The target is a DUF4365 domain-containing protein from Cyanophyceae.

Target sequence: MENKSCFHWIVRNNFDDADFWLVNKGSLKDLGNPVKQFQPYYTGLKCPVLILPEYGYYLCVYFQQIGVWRKYAIGATNYQSLRITDIRRIFNELSQQHSMQYNGGINVKITY

Starting nanobody, numbered sequentially along the chain: QVQLQESGGGLVQAGDSLRLSCAASGRSISPYTMGWFRQAPGKEREFVAGISPIFGGTHYADFVKGRFTISRDNVKNTVYLQMNSLKPEDTAVYYCAARGSLLIATSEGDYDYWGQGTQVTVSS

Here is the predicted structure of the unmutated complex.
Amino acid sequence: MENKSCFHWIVRNNFDDADFWLVNKGSLKDLGNPVKQFQPYYTGLKCPVLILPEYGYYLCVYFQQIGVWRKYAIGATNYQSLRITDIRRIFNELSQQHSMQYNGGINVKITY
Amino acid sequence: QVQLQESGGGLVQAGDSLRLSCAASGRSISPYTMGWFRQAPGKEREFVAGISPIFGGTHYADFVKGRFTISRDNVKNTVYLQMNSLKPEDTAVYYCAARGSLLIATSEGDYDYWGQGTQVTVSS
Repeated sequence: MENKSCFHWIVRNNFDDADFWLVNKGSLKDLGNPVKQFQPYYTGLKCPVLILPEYGYYLCVYFQQIGVWRKYAIGATNYQSLRITDIRRIFNELSQQHSMQYNGGINVKITY
Repeated sequence: QVQLQESGGGLVQAGDSLRLSCAASGRSISPYTMGWFRQAPGKEREFVAGISPIFGGTHYADFVKGRFTISRDNVKNTVYLQMNSLKPEDTAVYYCAARGSLLIATSEGDYDYWGQGTQVTVSS
């Protein structure tokens, strides 16, 4: 039985103890970008044990670049947002996919 | 909307290799989980292989046993299935599918977009 803390991401707003934060308001090109400065209204992320925060940051840069957040953007063309429930959904899926790869014998530790 | 078009099927002999391609249009596949399914005559459509957009994550049905490799090229917006050591029981229509989740699923009901299929026939 796997330990959920090994793969589980903590996702909260007003999360000053997070490893980094996601931009959740603005233009589509900025939504989901990770930042290293706390703001109460940004969604904070704490990485699971098996992912170093620096690599988790880069993974979120990658998510934004490949367009993971596009279908979750809501609002007007010039001002959009991401709901924390959709951010949680994505990181829950990430946790599950990470666990599947790890348990399947494929090494998914990110060693950038 | 993602439109998927498979190609590369054909008639081959047991032991041969084939490479299937799935060209996507309408939208980029880069955030999508992609899968290959197959359906032999008189049988239900079954999962073959899947590839997630993250971690280089792949998953294969047990019957693959290292013979097939799924890959993706987000620049060409294309997914591939390299099939080696083909057997007559691999004869089927092969379908490409896309899923709007990071998770690879093995049930056809979890995939949102489908191609029309390409026939692979392996003679003994």

Every structure here, and every verdict on whether binding rises, falls or holds, is computed rather than measured.

## Mutant 1: L103->I

The binder's L103, in CDR3, rests against the target's Q96 and Q97. Is L103->I predicted to bind worse than the starting design, our first incumbent?

Result: Yes, far worse. The mutant has no reliable pose. Isoleucine branches next to the backbone, so it may fit this helical surface poorly despite matching leucine in size.

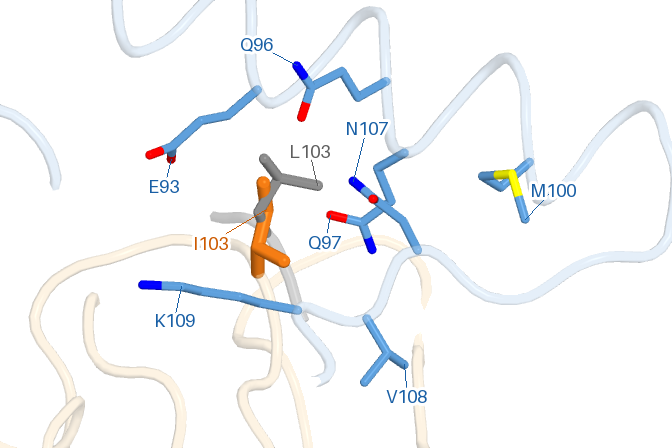
L103->I near target Q96 and Q97, with the old side chain gray, the new one orange and target residues blue. Dashes in these pictures mark polar contacts in a single prediction; only those that persist from model to model count as bonds in the text.

## Mutant 2: S52->G + S101->D

The binder's S52, in CDR2, touches target Q97, while its S101, in CDR3, hydrogen-bonds to target E93. Is it correct to expect S52->G + S101->D to outperform the incumbent?

Result: Incorrect; it is predicted to underperform badly. No dependable pose emerges. Aspartate could repel E93 and glycine could loosen CDR2, but the two effects cannot be separated.

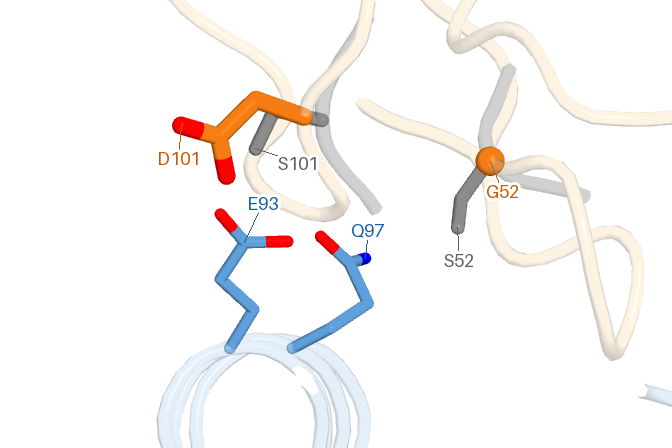
S52->G + S101->D laid onto the incumbent's pose, with target E93 and Q97.

## Mutant 3: S52->T

Threonine adds one methyl group to the binder's S52, beside target Q97. Tighter or looser binding after S52->T?

Result: Looser, by prediction. T52 hydrogen-bonds to Q97, but the binder's P53 loses its backbone bond to target Y62, and its I54 shifts from target L94 toward Y62. The extra bulk probably displaces the loop.

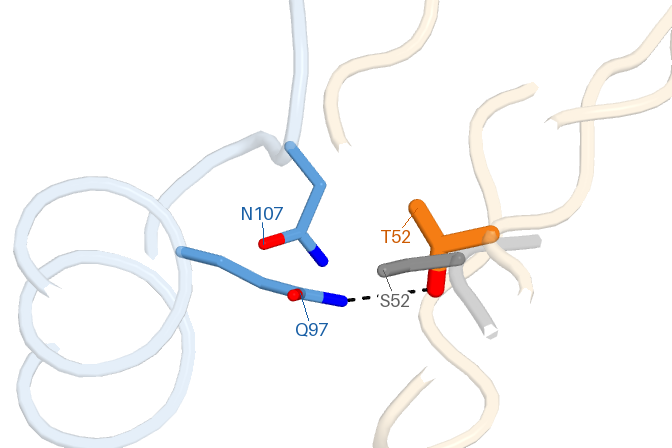
S52->T with target Q97 and N107.

## Mutant 4: S52->N + I54->V

Near S52 and its contact with target Q97, the binder's I54 lies against target F63, L94 and Q97. Does S52->N + I54->V make the binder less effective?

Result: Yes, far less effective in the prediction. Its placement becomes uncertain. Asparagine may crowd position 52, as threonine seems to, though neither swap can be blamed alone.

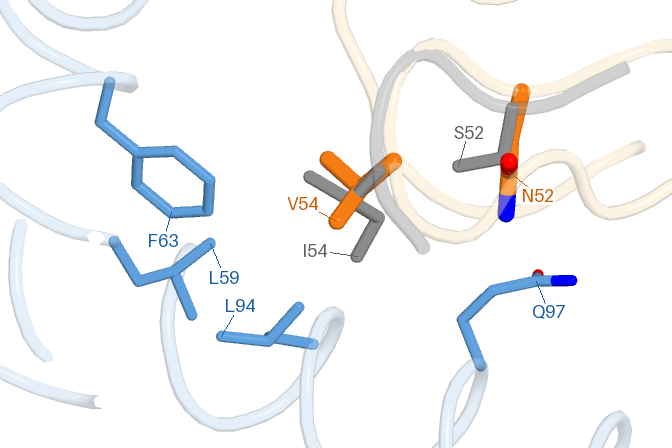
S52->N + I54->V with target L59, F63, L94 and Q97.

## Mutant 5: I104->L

The binder's I104, in CDR3, only grazes target Q97. With I104->L, would you expect a stronger or weaker binder?

Result: Stronger, as modelled, and it becomes the incumbent. L104 meets target Q97 and I106 and forms a backbone hydrogen bond to Q97. Moving the branch away from the backbone may let the loop settle closer. The binder's R27 also moves away from the like-charged target R70.

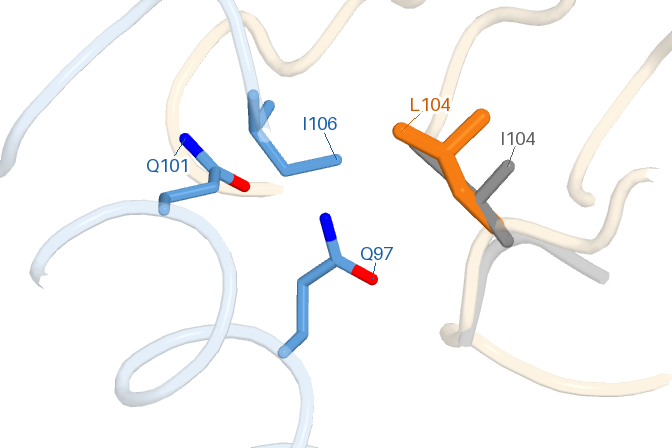
I104->L with target Q97, Q101 and I106.

## Mutant 6: S30->R

In CDR1, the binder's S30 touches target I66 and hydrogen-bonds to its backbone. Should S30->R bind worse than the incumbent?

Result: No, predicted binding is about the same, and the swap is not kept. R30 loses the hydrogen bond but still leans on I66, suggesting that the bond contributes little.

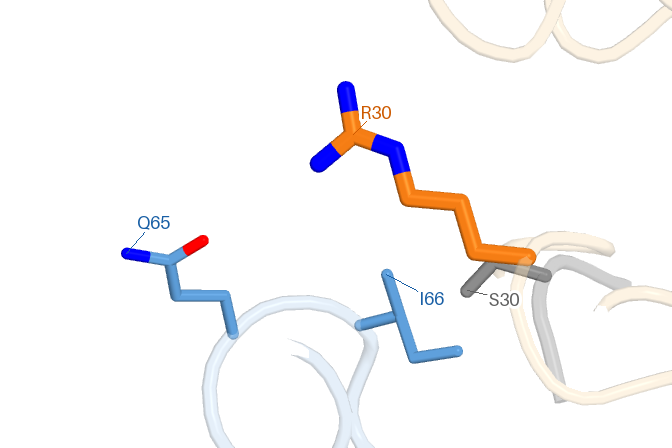
S30->R with target Q65 and I66.

## Mutant 7: G100->F

The binder's G100, in CDR3, makes a backbone hydrogen bond to target K71. Is G100->F worse at binding than the incumbent?

Result: No, it is predicted to be better, and it takes over with L104 retained. F100 trades that bond for contact with target V68 and K71. The ring plausibly covers nonpolar surface, including the lysine's hydrocarbon stem, that glycine leaves bare.

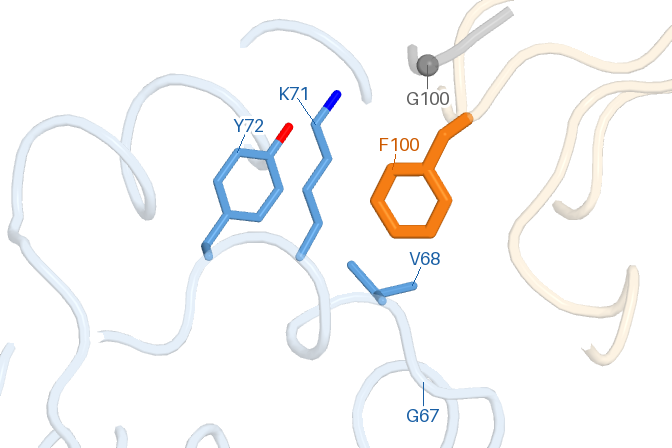
G100->F with target G67, V68, K71 and Y72.

## Mutant 8: L102->F

The binder's L102, in CDR3, sits against target F63 and L94, its backbone hydrogen-bonded to target E93. Is it correct to say that L102->F outperforms the incumbent?

Result: Incorrect; it underperforms in the prediction. F102 keeps those partners and reaches target V68 and I90 too. However, binder P31 leaves target G67, binder I54 leaves target F63, and the P53 bond to target Y62 disappears. The ring may wedge the other loops away.

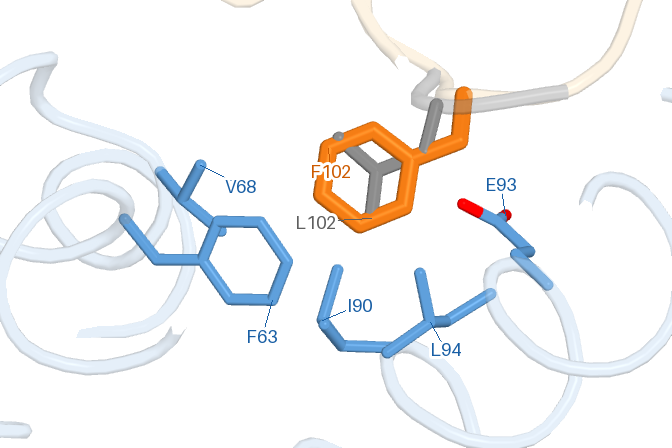
L102->F with target F63, V68, I90, E93 and L94.

## Mutant 9: I54->E + F100->V

The binder's I54 contacts target F63, L94 and Q97, and its F100 covers target V68 and K71. Tighter or looser after I54->E + F100->V?

Result: Much looser, as computed. No convincing complex forms. Glutamate brings charge to a largely oily patch, and valine lacks the ring's reach; either or both could be responsible.

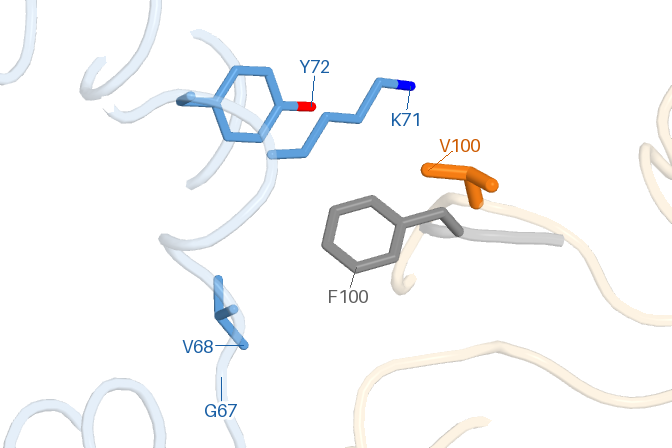
F100->V laid onto the incumbent's pose, with target V68, K71 and Y72.

## Mutant 10: G57->D + D110->R

The binder's G57, in CDR2, brushes target Q97 and Q101, while its D110, in CDR3, has no lasting target contact. Does G57->D + D110->R render the binder less effective?

Result: Yes, it is predicted to be far less effective. The pose is unreliable, and such sparse contacts do not explain why. Either swap might disturb the shape of its own loop.

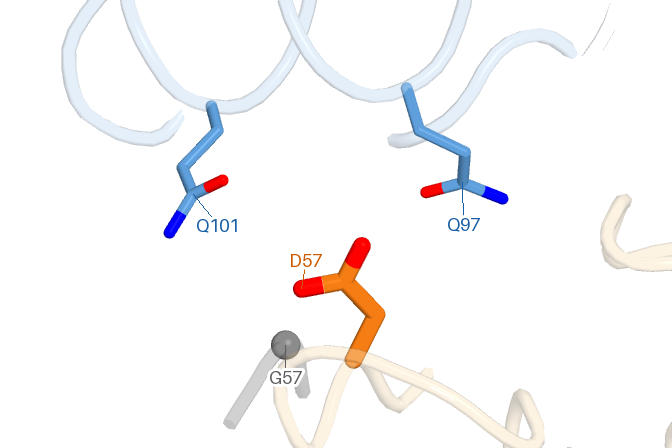
G57->D with target Q97 and Q101.

## Mutant 11: S52->D

The binder's S52 still touches target Q97. Would you call the product of S52->D a stronger or weaker binder?

Result: Far weaker, by prediction. D52 hydrogen-bonds to Q97, yet binder P53 and I54 lose their hold on target Y62 and L94, respectively. Threonine costs the same contacts, which suggests little room beyond serine; a partly buried charge may add to the penalty.

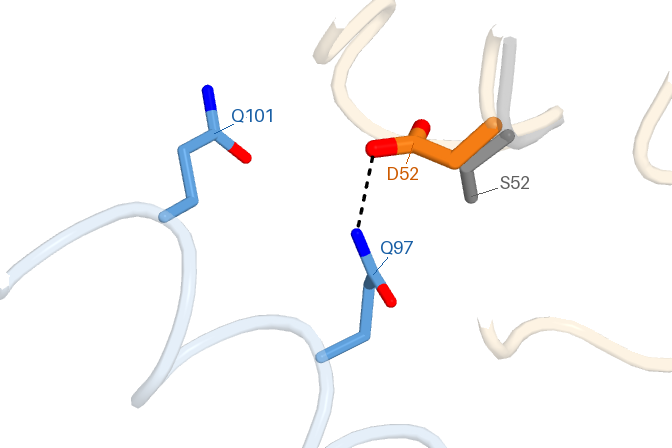
S52->D with target Q97 and Q101.

## Mutant 12: S101->R

The binder's S101 hydrogen-bonds to the acidic target residue E93. Should we expect S101->R to bind worse than the incumbent?

Result: Yes, the prediction is far worse. R101 forms a salt bridge with E93 but also approaches the positive target R89. Meanwhile, binder F100 slips off target V68, and binder L102 off target L94. Repulsion and lost packing probably outweigh the ion pair.

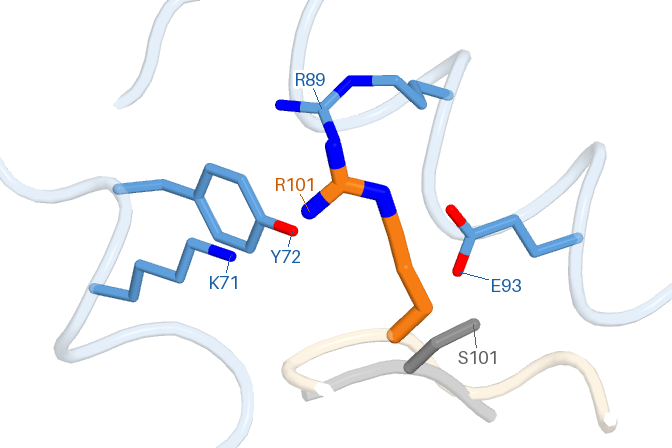
S101->R with target K71, Y72, R89 and E93.

## Mutant 13: S30->R + I54->V

The binder's S30 touches target I66, and its I54 meets target F63, L94 and Q97. Is S30->R + I54->V worse at binding than the incumbent?

Result: No, it is modelled as better, and both swaps are carried forward. Each position keeps its partners, while binder F55 gains target Q97 and binder L103 gains target E93. Since S30->R alone was neutral earlier, valine is the likelier contributor, perhaps by letting the loops sit closer.

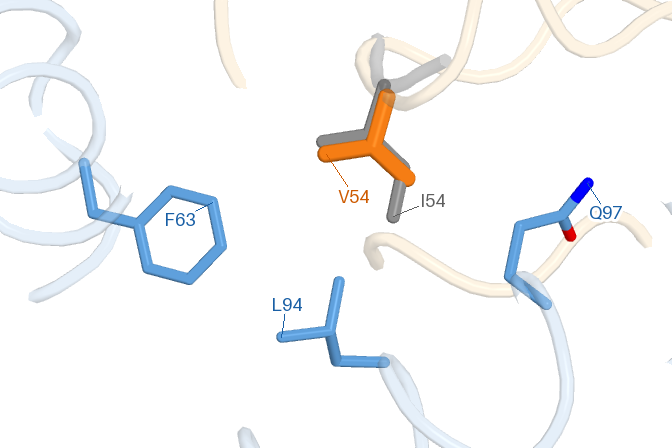
I54->V with target F63, L94 and Q97.

## Mutant 14: F55->V

The binder's F55, in CDR2, spreads across target L94, Q97, H98 and Q101. Is it correct to expect F55->V to outperform the incumbent?

Result: Correct; it is predicted to do better and becomes the incumbent. V55 gives up the ring's packing and makes a backbone hydrogen bond to Q101, while binder V54 leaves target F63. The contacts alone hardly explain the gain, though a smaller residue may ease the loop's fit.

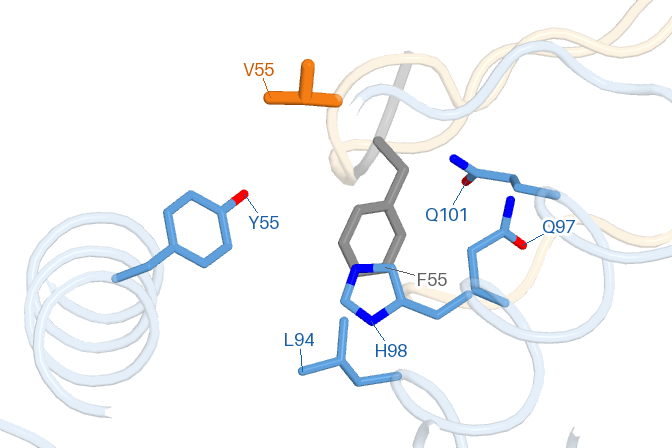
F55->V with target L94, Q97, H98 and Q101.

## Mutant 15: L102->R

The binder's L102 still lies against target F63 and L94, with its backbone bonded to target E93. Tighter or looser binding after L102->R?

Result: Predicted binding is much looser. The mutant finds no settled pose. Although E93 is nearby, arginine would probably bury a charge among nonpolar residues and, like phenylalanine, overfill the site.

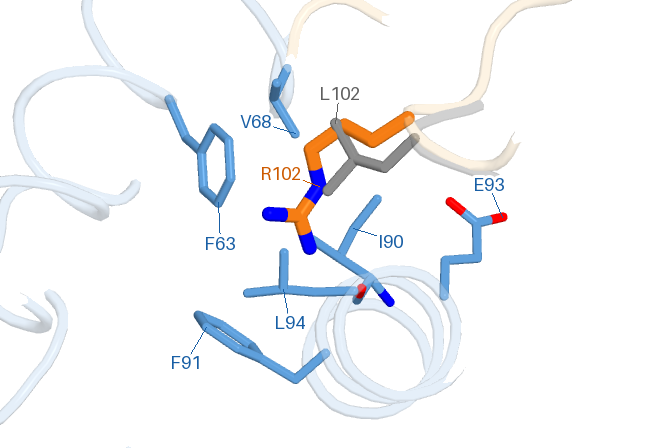
L102->R laid onto the incumbent's pose, with target F63, I90, E93 and L94.

## Mutant 16: R30->V + F100->T

The binder's R30 leans on target I66, and its F100 on target V68 and K71. Does R30->V + F100->T make the binder less effective?

Result: Yes, far less so, as computed. No trustworthy pose remains. Losing the ring is a plausible cause, echoing mutant 9, but both mutants carry a second swap.

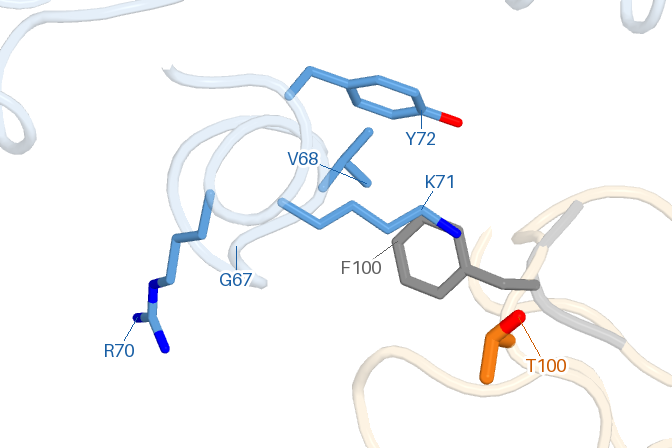
F100->T with target V68, R70, K71 and Y72.

## Mutant 17: R30->S

The binder's R30 touches only target I66. If R30->S restores the original residue, is the binder stronger or weaker?

Result: Neither; predicted binding is comparable, so R30 stays. Serine also touches I66. This indifference further points to I54->V as the useful swap in mutant 13.

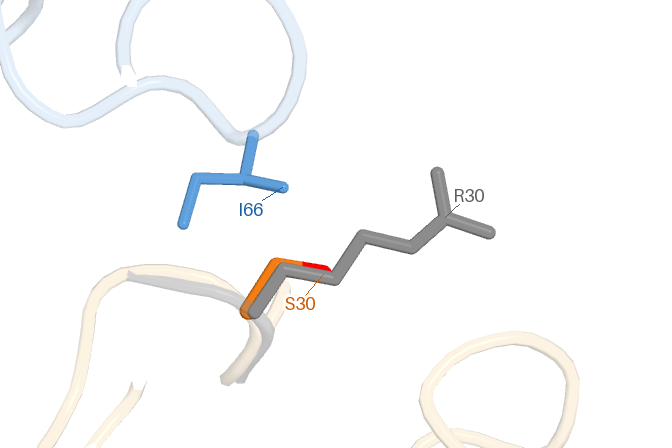
R30->S with target I66.

## Mutant 18: V54->F

The binder's V54 now contacts target L94 and Q97. Should V54->F bind worse than the incumbent?

Result: Yes, it is predicted to bind far worse. The complex cannot be placed with confidence. A ring is probably too large where valine appears to suit better than isoleucine.

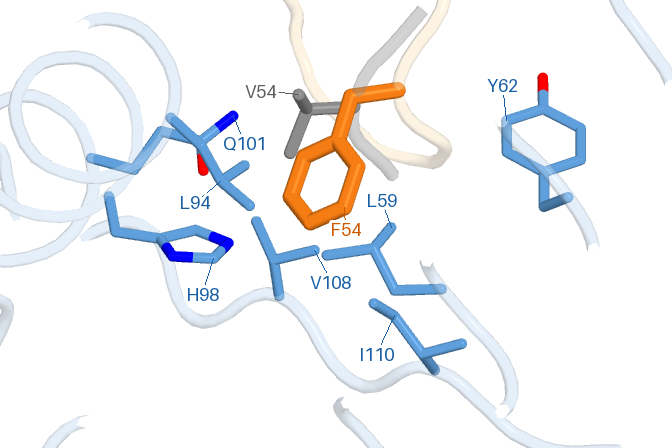
V54->F with target Y62, L94, H98 and Q101.

## What this target wants

The best design is mutant 14, carrying S30->R + I54->V + F55->V + G100->F + I104->L. It has a confidently modelled interface and is predicted to bind far better than the start.

Final sequence: QVQLQESGGGLVQAGDSLRLSCAASGRSIRPYTMGWFRQAPGKEREFVAGISPVVGGTHYADFVKGRFTISRDNVKNTVYLQMNSLKPEDTAVYYCAARFSLLLATSEGDYDYWGQGTQVTVSS

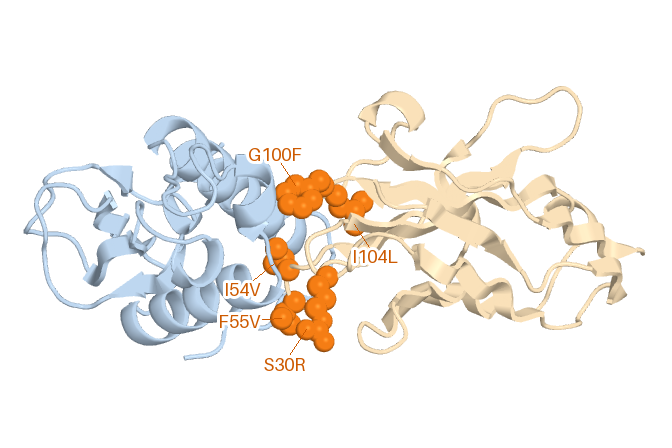
The final complex, with the target pale blue, the binder pale orange and side chains that differ from the start as orange spheres.

The predictions favor a CDR3 fitted closely to the target's helices. That means an aromatic ring at 100 over target V68 and K71, a small hydrogen-bonding serine at 101 for target E93, and leucine at 102 against target F63 and L94. At 103 and 104, beside target Q97, they prefer leucine to isoleucine.

In CDR2 they favor compact side chains: serine at 52 and valine at 54 and 55, with the backbones of P53 and V55 bonded to target Y62 and Q101. CDR1 rests on target I66, G67 and V68, and position 30 accepts serine or arginine.

The predictions argue against extra bulk at 52, 54 and 102, and against charge at 52, 101 and 102. Even a new hydrogen bond or salt bridge is disfavored here when it comes with lost packing nearby.